Researcher: The target is a YlbF family regulator from Bacillota. What site does our 72-residue minibinder cover?

Target sequence: MDIIEITRQLGAAIQQDERYLAFHEARKTNEADTDLNDLIKKIQLIHMSYQHEAAKDDANEEKLAAYDKEFTEVYQAVMANENMQKYEAARQAVDEMMNHITGILAL

Starting binder: SSLSEFEQRELEFERLEELVEQLVDALAEYIKKNGVGSPDSRQKIIMPFIKLLKRFAFGYDPDDYPPFFDDQ

In silico complex, binder last:
């Protein structure tokens, strides 16, 4: 079997792995969580507001500090979300699997 | 029923390991055939296959995960 076909079959085997499947299910659950998605949209708006103010010649430091505080509070709410925590755990398991495989291949 | 789940998981794990070993052997032969004499040259040959593996496994699309990491 040639090297490209072996690589393709390994990719397919990874797609059937329970860690990969759990990650995809966790991602779908996150995409369906409207409270989580509203928090993520709020982070994006805060980031845009921060970048707009920071780009000014005379940027207001009190506004920048307020955006940083709001970002931190919303970020903490995102990380406290149960679906997000399950997603992060599942993503880490997939990352660890891939790091293990690619580490073996690079030796 | 729990035996059935154990047997299914074991078969999937064995297949994954067999394919990793086959790819390691194929990479070793490919590197030997292409005359690589240094670690830097070897890495340049291996990296495209790692990228191809990720493409086959994930389809590499950064928009497939939640955008909360776009800030970084």
């Amino acid at each position: 079997m040639d090297i490209i076909e072996i690589t393709r079959q390994l990719g397919a085997a990874i797609q059937q792995d329970e860690r990969y499947l759990a990650f995809h299910e966790a991602r779908k659950t996150n995409e369906a969580d409207t409270d989580l998605n509203d928090l993520i949209k709020k982070i994006q708006l805060i980031h845009m507001s921060y970048q707009h103010e920071a780009a000014k010649d005379d940027a207001n430091e009190e506004k920048l500090a307020a955006y940083d505080k709001e970002f931190t509070e919303v970020y903490q709410a995102v990380m406290a979300n149960e679906n997000m925590q399950k997603y992060e755990a599942a993503r880490q398991a997939v990352d660890e699997m891939m790091n293990h495989i690619t580490g073996i291949l690079a030796l | 029923s729990s035996l059935s789940e154990f047997e299914q998981r074991e078969l999937e794990f064995e297949r994954l390991e067999e394919l990793v070993e086959q790819l390691v052997d194929a990479l070793a032969e490919y590197i030997k055939k292409n005359g690589v004499g240094s670690p830097d040259s070897r890495q340049k040959i291996i990296m495209p296959f790692i990228k191809l593996l990720k493409r086959f496994a994930f389809g590499y699309d950064p928009d497939d995960y939640p955008p909360f990491f776009d800030d970084q």

Modeller: A mostly helical, largely hydrophobic surface that includes target I3, I6, L10, I14, Y20, M98, I101 and L105. The binder meets it with L16, L19, V20 and L23 from helix 1, and with a stretch of helix 2 running from R42 to F58. Structures and outcomes here are computed, not measured, each effect reflecting how a prediction model rates the interface. Every candidate is compared with the reference, the best design so far.

Researcher: What does L16F do?

Modeller: It is predicted to be severely damaging. Binder L16 rests against target A13 and I14, and with phenylalanine the model finds no reliable binding arrangement. The rigid ring may be too bulky there.

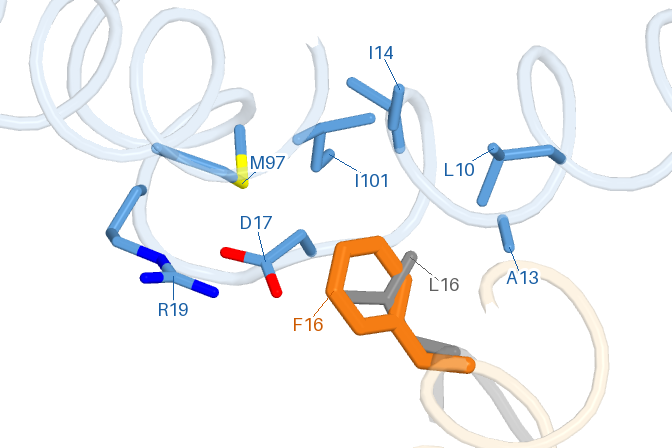
Binder L16F near target A13, I14 and I101, with the old side chain gray, the new one orange and target residues blue. Throughout, dashed lines are the polar contacts of just the one model drawn; only those that persist from model to model count as bonds in the text.

Researcher: And I50Y+F58I, on helix 2?

Modeller: This candidate is far less likely to bind, by the model. Binder I50 touches target T102, while F58 lies against target Y20, V94 and M98. The mutant cannot be placed with confidence; added bulk at 50 or the lost ring at 58 could be responsible.

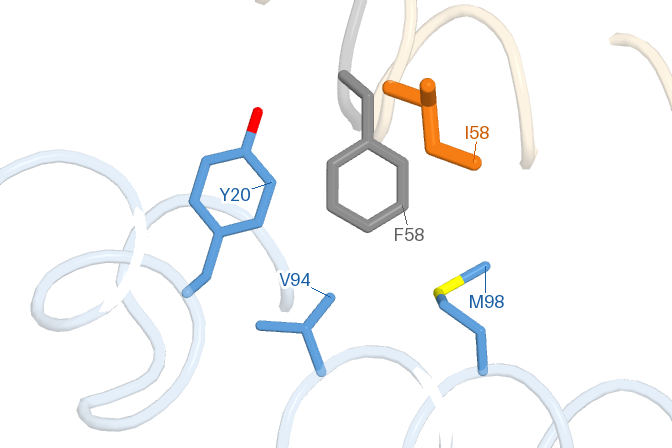
Binder F58I beside target Y20, V94 and M98.

Researcher: What about D64E, in the binder's tail loop?

Modeller: It is predicted to be tolerated, with no real gain, so the reference stays. Neither acid keeps a steady hold on the target. Binder F68 and F69 pick up target Y75 and I43 respectively, without evident benefit.

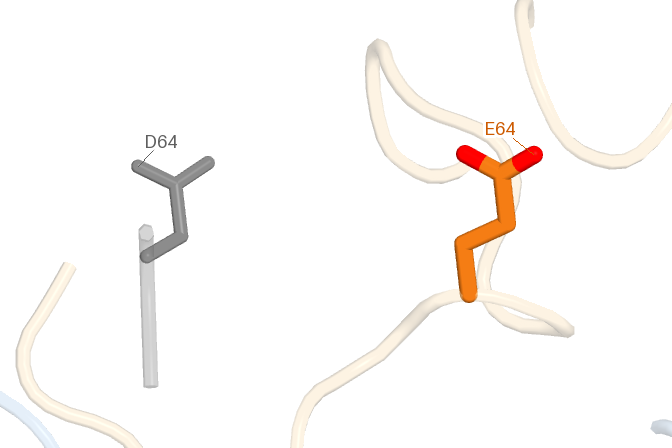
Binder D64E, with the old binder overlaid on the new pose and no target residue near enough to draw.

Researcher: How does L53Y+D64V fare?

Modeller: The model makes it much less likely to bind. Binder L53, on helix 2, nestles among target T7, L10, I14 and M98, whereas D64 has no regular partner. No dependable complex emerges. Crowding by tyrosine is plausible, but this pair cannot separate the two mutations.

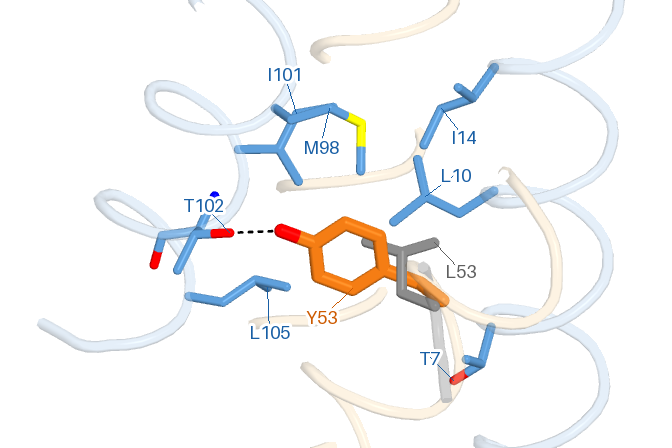
Binder L53Y among target T7, L10, I14 and M98.

Researcher: What happens with R42M?

Modeller: Heavy damage is predicted. Binder R42 hydrogen-bonds to the backbone of target A106 and L107, at the end of that chain, and leans on L107. Methionine's side chain cannot donate those bonds, which may be why the binder's placement becomes uncertain.

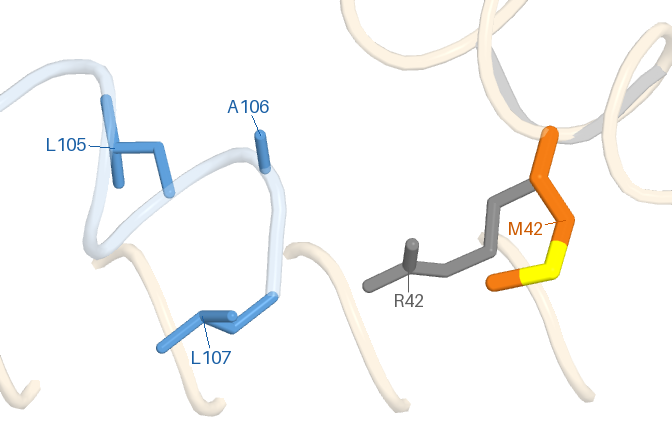
Binder R42M near target L105, A106 and L107.

Researcher: And L16I+L19K, on helix 1?

Modeller: The pair is predicted to be tolerated but no better, so it is not kept. Binder I16 retains target A13 and I14 and adds D17 and I101. Binder K19 still lies along target Q9 and L10, now hydrogen-bonding to Q9. Lysine's hydrocarbon stem probably stands in for leucine.

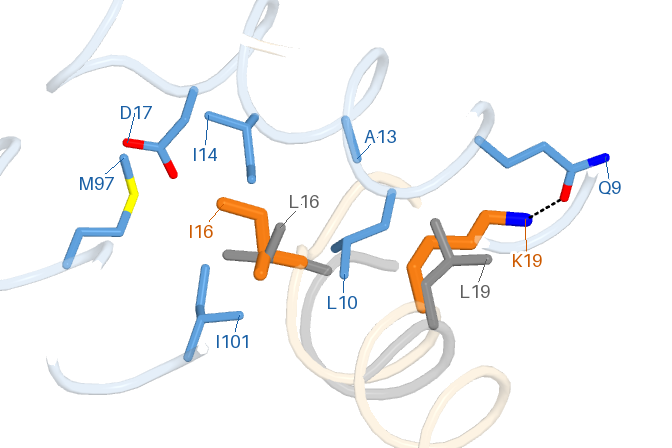
Binder L16I+L19K with target Q9, L10, A13, I14, D17 and I101.

Researcher: What comes of R42Q+A57N?

Modeller: Binding is far less likely, by the model, which settles on no trustworthy arrangement. Binder A57, on helix 2, sits against target G11 and I14, its backbone bonding to target Q15 and Y20. Asparagine may be too polar there, and glutamine at 42 lacks arginine's charge and reach. Either could matter.

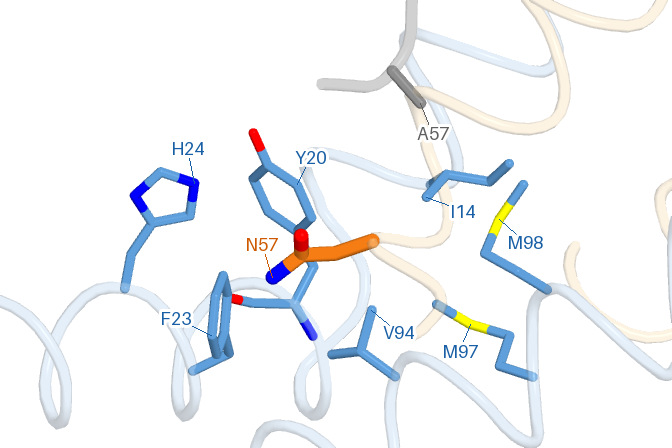
Binder A57N, overlaid on the earlier design's pose, near target I14, Y20 and M98.

Researcher: What about L23F+A26Y, on helix 1?

Modeller: It is predicted to be damaging. Binder F23 keeps leucine's partners, target I3, I6 and L105, and adds T7, L10 and I101; binder Y26 stays on target I3. Elsewhere, binder V24 replaces V20 against target I104, while binder R42 loses its hydrogen bond, and I46 its contact, with target A106. The larger rings may shift the helices, so extra contacts need not mean a better fit.

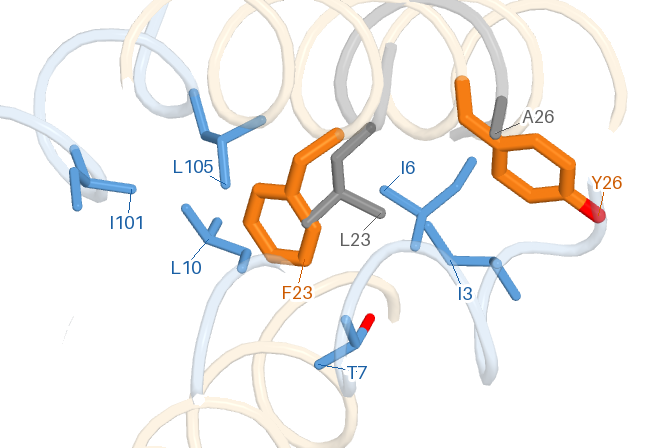
Binder L23F+A26Y with target I3, I6, T7, L10, I101 and L105.

Researcher: How does R42Y compare with the reference?

Modeller: It is much less likely to bind, by the model. No convincing complex replaces the one in which arginine bonds to target A106 and L107. Methionine, glutamine and tyrosine all lack its positive charge, which may suit the target's C-terminus.

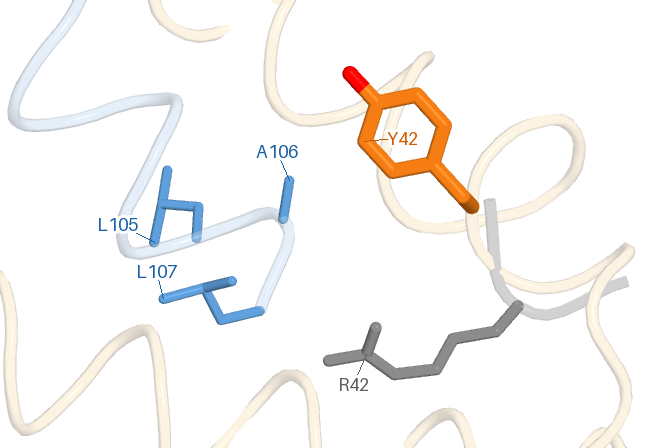
Binder R42Y, placed on the earlier design's pose, beside target L105, A106 and L107.

Researcher: And L53Y alone?

Modeller: That is predicted to be severely damaging, even without D64V. The binder again has no reliable position. Leucine's pocket, lined by target L10, I14 and M98, probably cannot accommodate a larger ring with a polar hydroxyl.

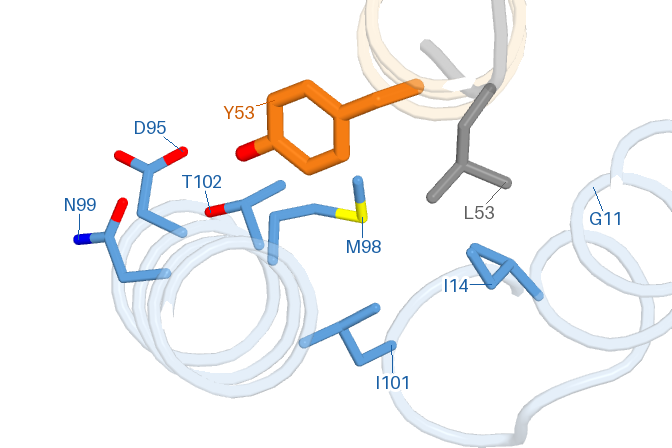
Binder L53Y, superimposed on the earlier design's pose, near target G11, I14, M98 and T102.

Researcher: What does L52I+L53E do?

Modeller: It makes binding far less likely, by the model, and leaves the geometry unresolved. Binder L52 normally touches target I4 and T7. Burying glutamate's charge in the hydrophobic pocket around binder 53 seems the likelier cause, though neither mutation is isolated.

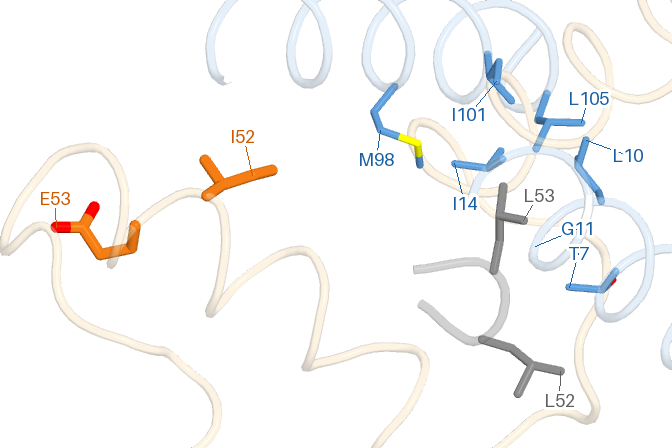
Binder L52I+L53E, overlaid on the earlier design's pose, with target T7, L10, I14 and M98.

Researcher: And Q43R+L52W, both on helix 2?

Modeller: The prediction is strongly damaging, with no credible binding mode. Binder Q43 only grazes target A106. Tryptophan may be too large for leucine's place against target I4 and T7, but the arginine could contribute.

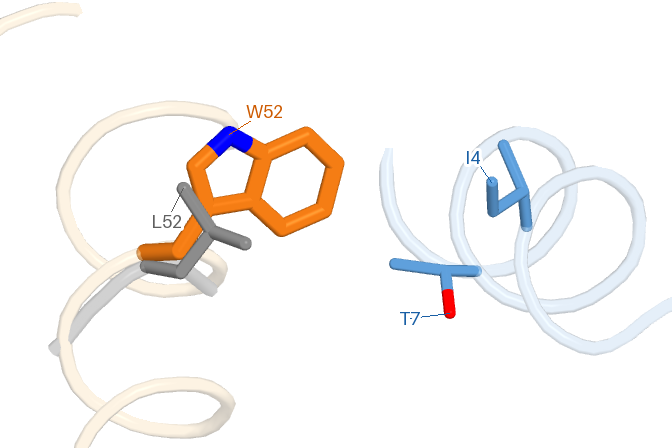
Binder L52W beside target I4 and T7.

Researcher: What happens with A57V?

Modeller: It is predicted to be advantageous and becomes the reference. Binder V57 keeps alanine's contacts with target G11 and I14 and its backbone bonds to target Q15 and Y20, while adding packing against target Y20 and M98. The extra methyl groups appear to fill spare hydrophobic space. Binder F68 also trades target Y87 for Y75 and V78.

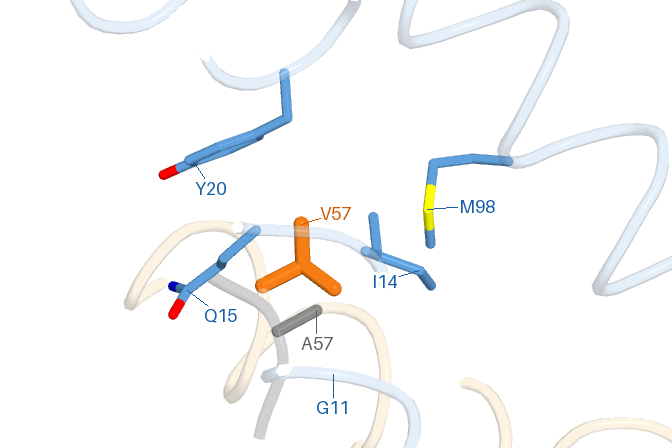
Binder A57V among target G11, I14, Q15, Y20 and M98.

Researcher: How about F13R+Q72N?

Modeller: This candidate is more likely to bind, by the model, so both mutations join V57 in the reference. Binder F13, on helix 1, has no steady partner, and R13 brings a like charge near target R19. Neither side chain at the binder's terminal position 72 holds the target steadily. Binder L16 gains target L10 and I101, but the mutated residues' own contacts don't explain the improvement.

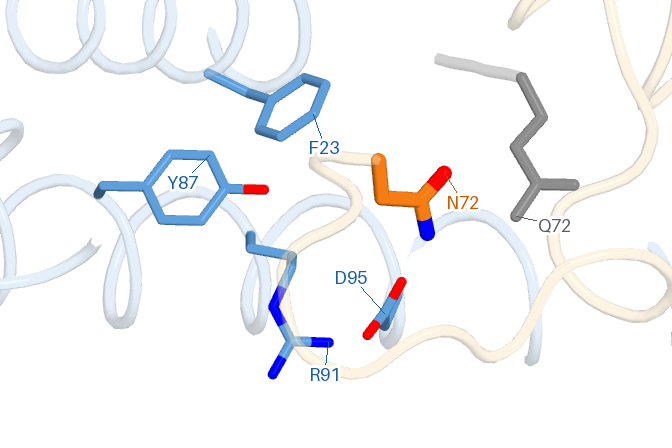
Binder Q72N, with the old binder overlaid on the new pose, near target F23, Y87, R91 and D95.

Researcher: What does the reversal V57A do?

Modeller: It is predicted to be damaging, so valine stays. Binder A57 retains only target I14 and the backbone bond to target Q15. Binder L53 loses target M98 and F68 loses target Y75, although L16 gains target A13. This supports the idea that valine fills useful space.

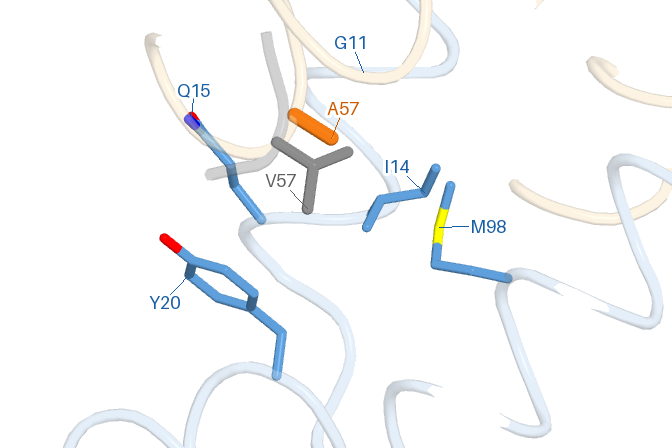
Binder V57A with target G11, I14, Q15, Y20 and M98.

Researcher: And A28R+V57A?

Modeller: By the model, it is less likely to bind. Binder position 28, on helix 1, has no lasting contact either way. Binder A57 keeps target G11, I14 and Q15 but loses Y20 and M98. Binder V24 gains target I104, and F68 leaves target Y75. Since V57A is damaging alone, it probably accounts for this result.

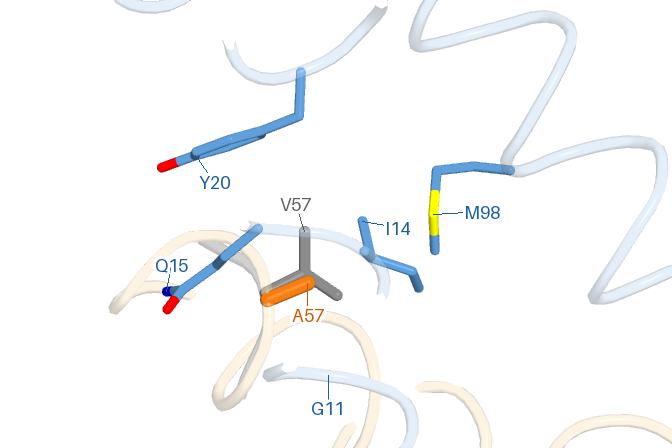
Binder V57A near target G11, I14, Y20 and M98.

Researcher: What about L16V+Q22E?

Modeller: These are predicted to be tolerated, leaving the reference unchanged. Binder V16 touches target A13 and I14, where leucine reaches L10, I14 and I101. Binder E22, also on helix 1, rests on target I6 as the similarly shaped glutamine does, and binder F68 gains target I43. Position 16 seems to accept several aliphatic shapes.

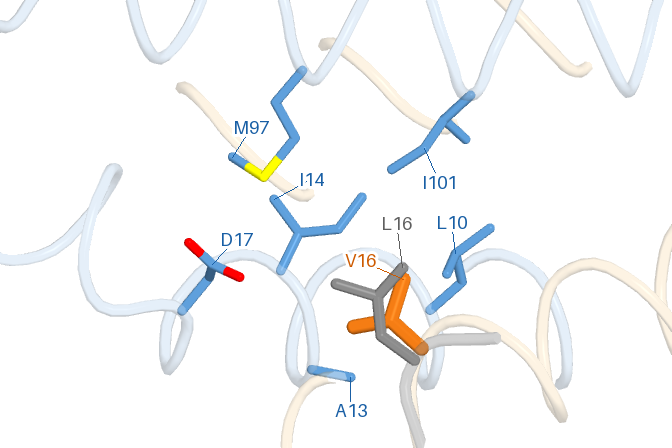
Binder L16V beside target L10, A13, I14 and I101.

Researcher: And R55Q, on helix 2?

Modeller: It is predicted to be neutral and is not carried forward. Neither side chain engages the target consistently. Binder R42 regains its bond to the backbone of target A106, with no clear benefit.

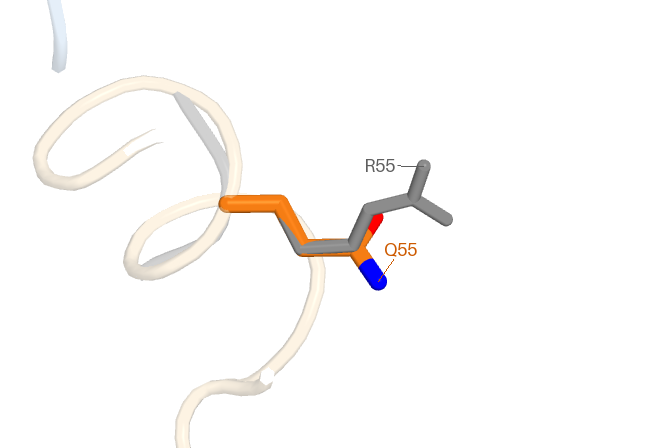
Binder R55Q, with no target residue close enough to show.

Researcher: Which design is best overall?

Modeller: The one carrying F13R+A57V+Q72N. By the model, it is far more likely to bind than the start, and its interface is confidently predicted.

Final binder: SSLSEFEQRELERERLEELVEQLVDALAEYIKKNGVGSPDSRQKIIMPFIKLLKRFVFGYDPDDYPPFFDDN

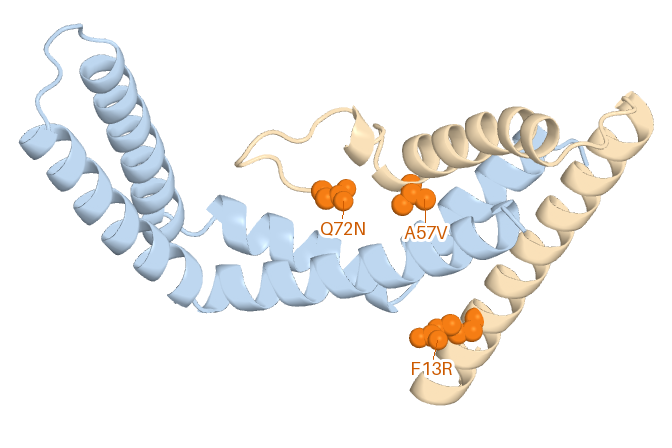
The whole final complex, with the target pale blue, the binder pale orange and the side chains changed by F13R+A57V+Q72N as orange spheres.

Researcher: So what does this target want from a binder?

Modeller: The predictions favor closely fitted hydrophobic side chains on both helices. On helix 2, that means leucine at binder 53 against target L10, I14 and M98, and valine rather than alanine at 57, reaching target Y20 and M98. Binder L52, F56 and F58 surround them, and the backbone at 56 and 57 bonds to target Q15. On helix 1, binder 16 suits an aliphatic residue, alongside L19, V20 and L23. Arginine is favored at binder 42, although its bonds are not steady in the final design, so the reason is uncertain. Binder R13 and N72 are supported only as a pair, while 55 and 64 accept the polar swaps tried.

The predictions argue against phenylalanine at binder 16, tyrosine at 53 and replacing R42. With less certainty, because those mutations come in pairs, they also discourage a charge at 53, a polar residue at 57, losing the ring at 58, and large aromatics at 23, 26, 50 or 52.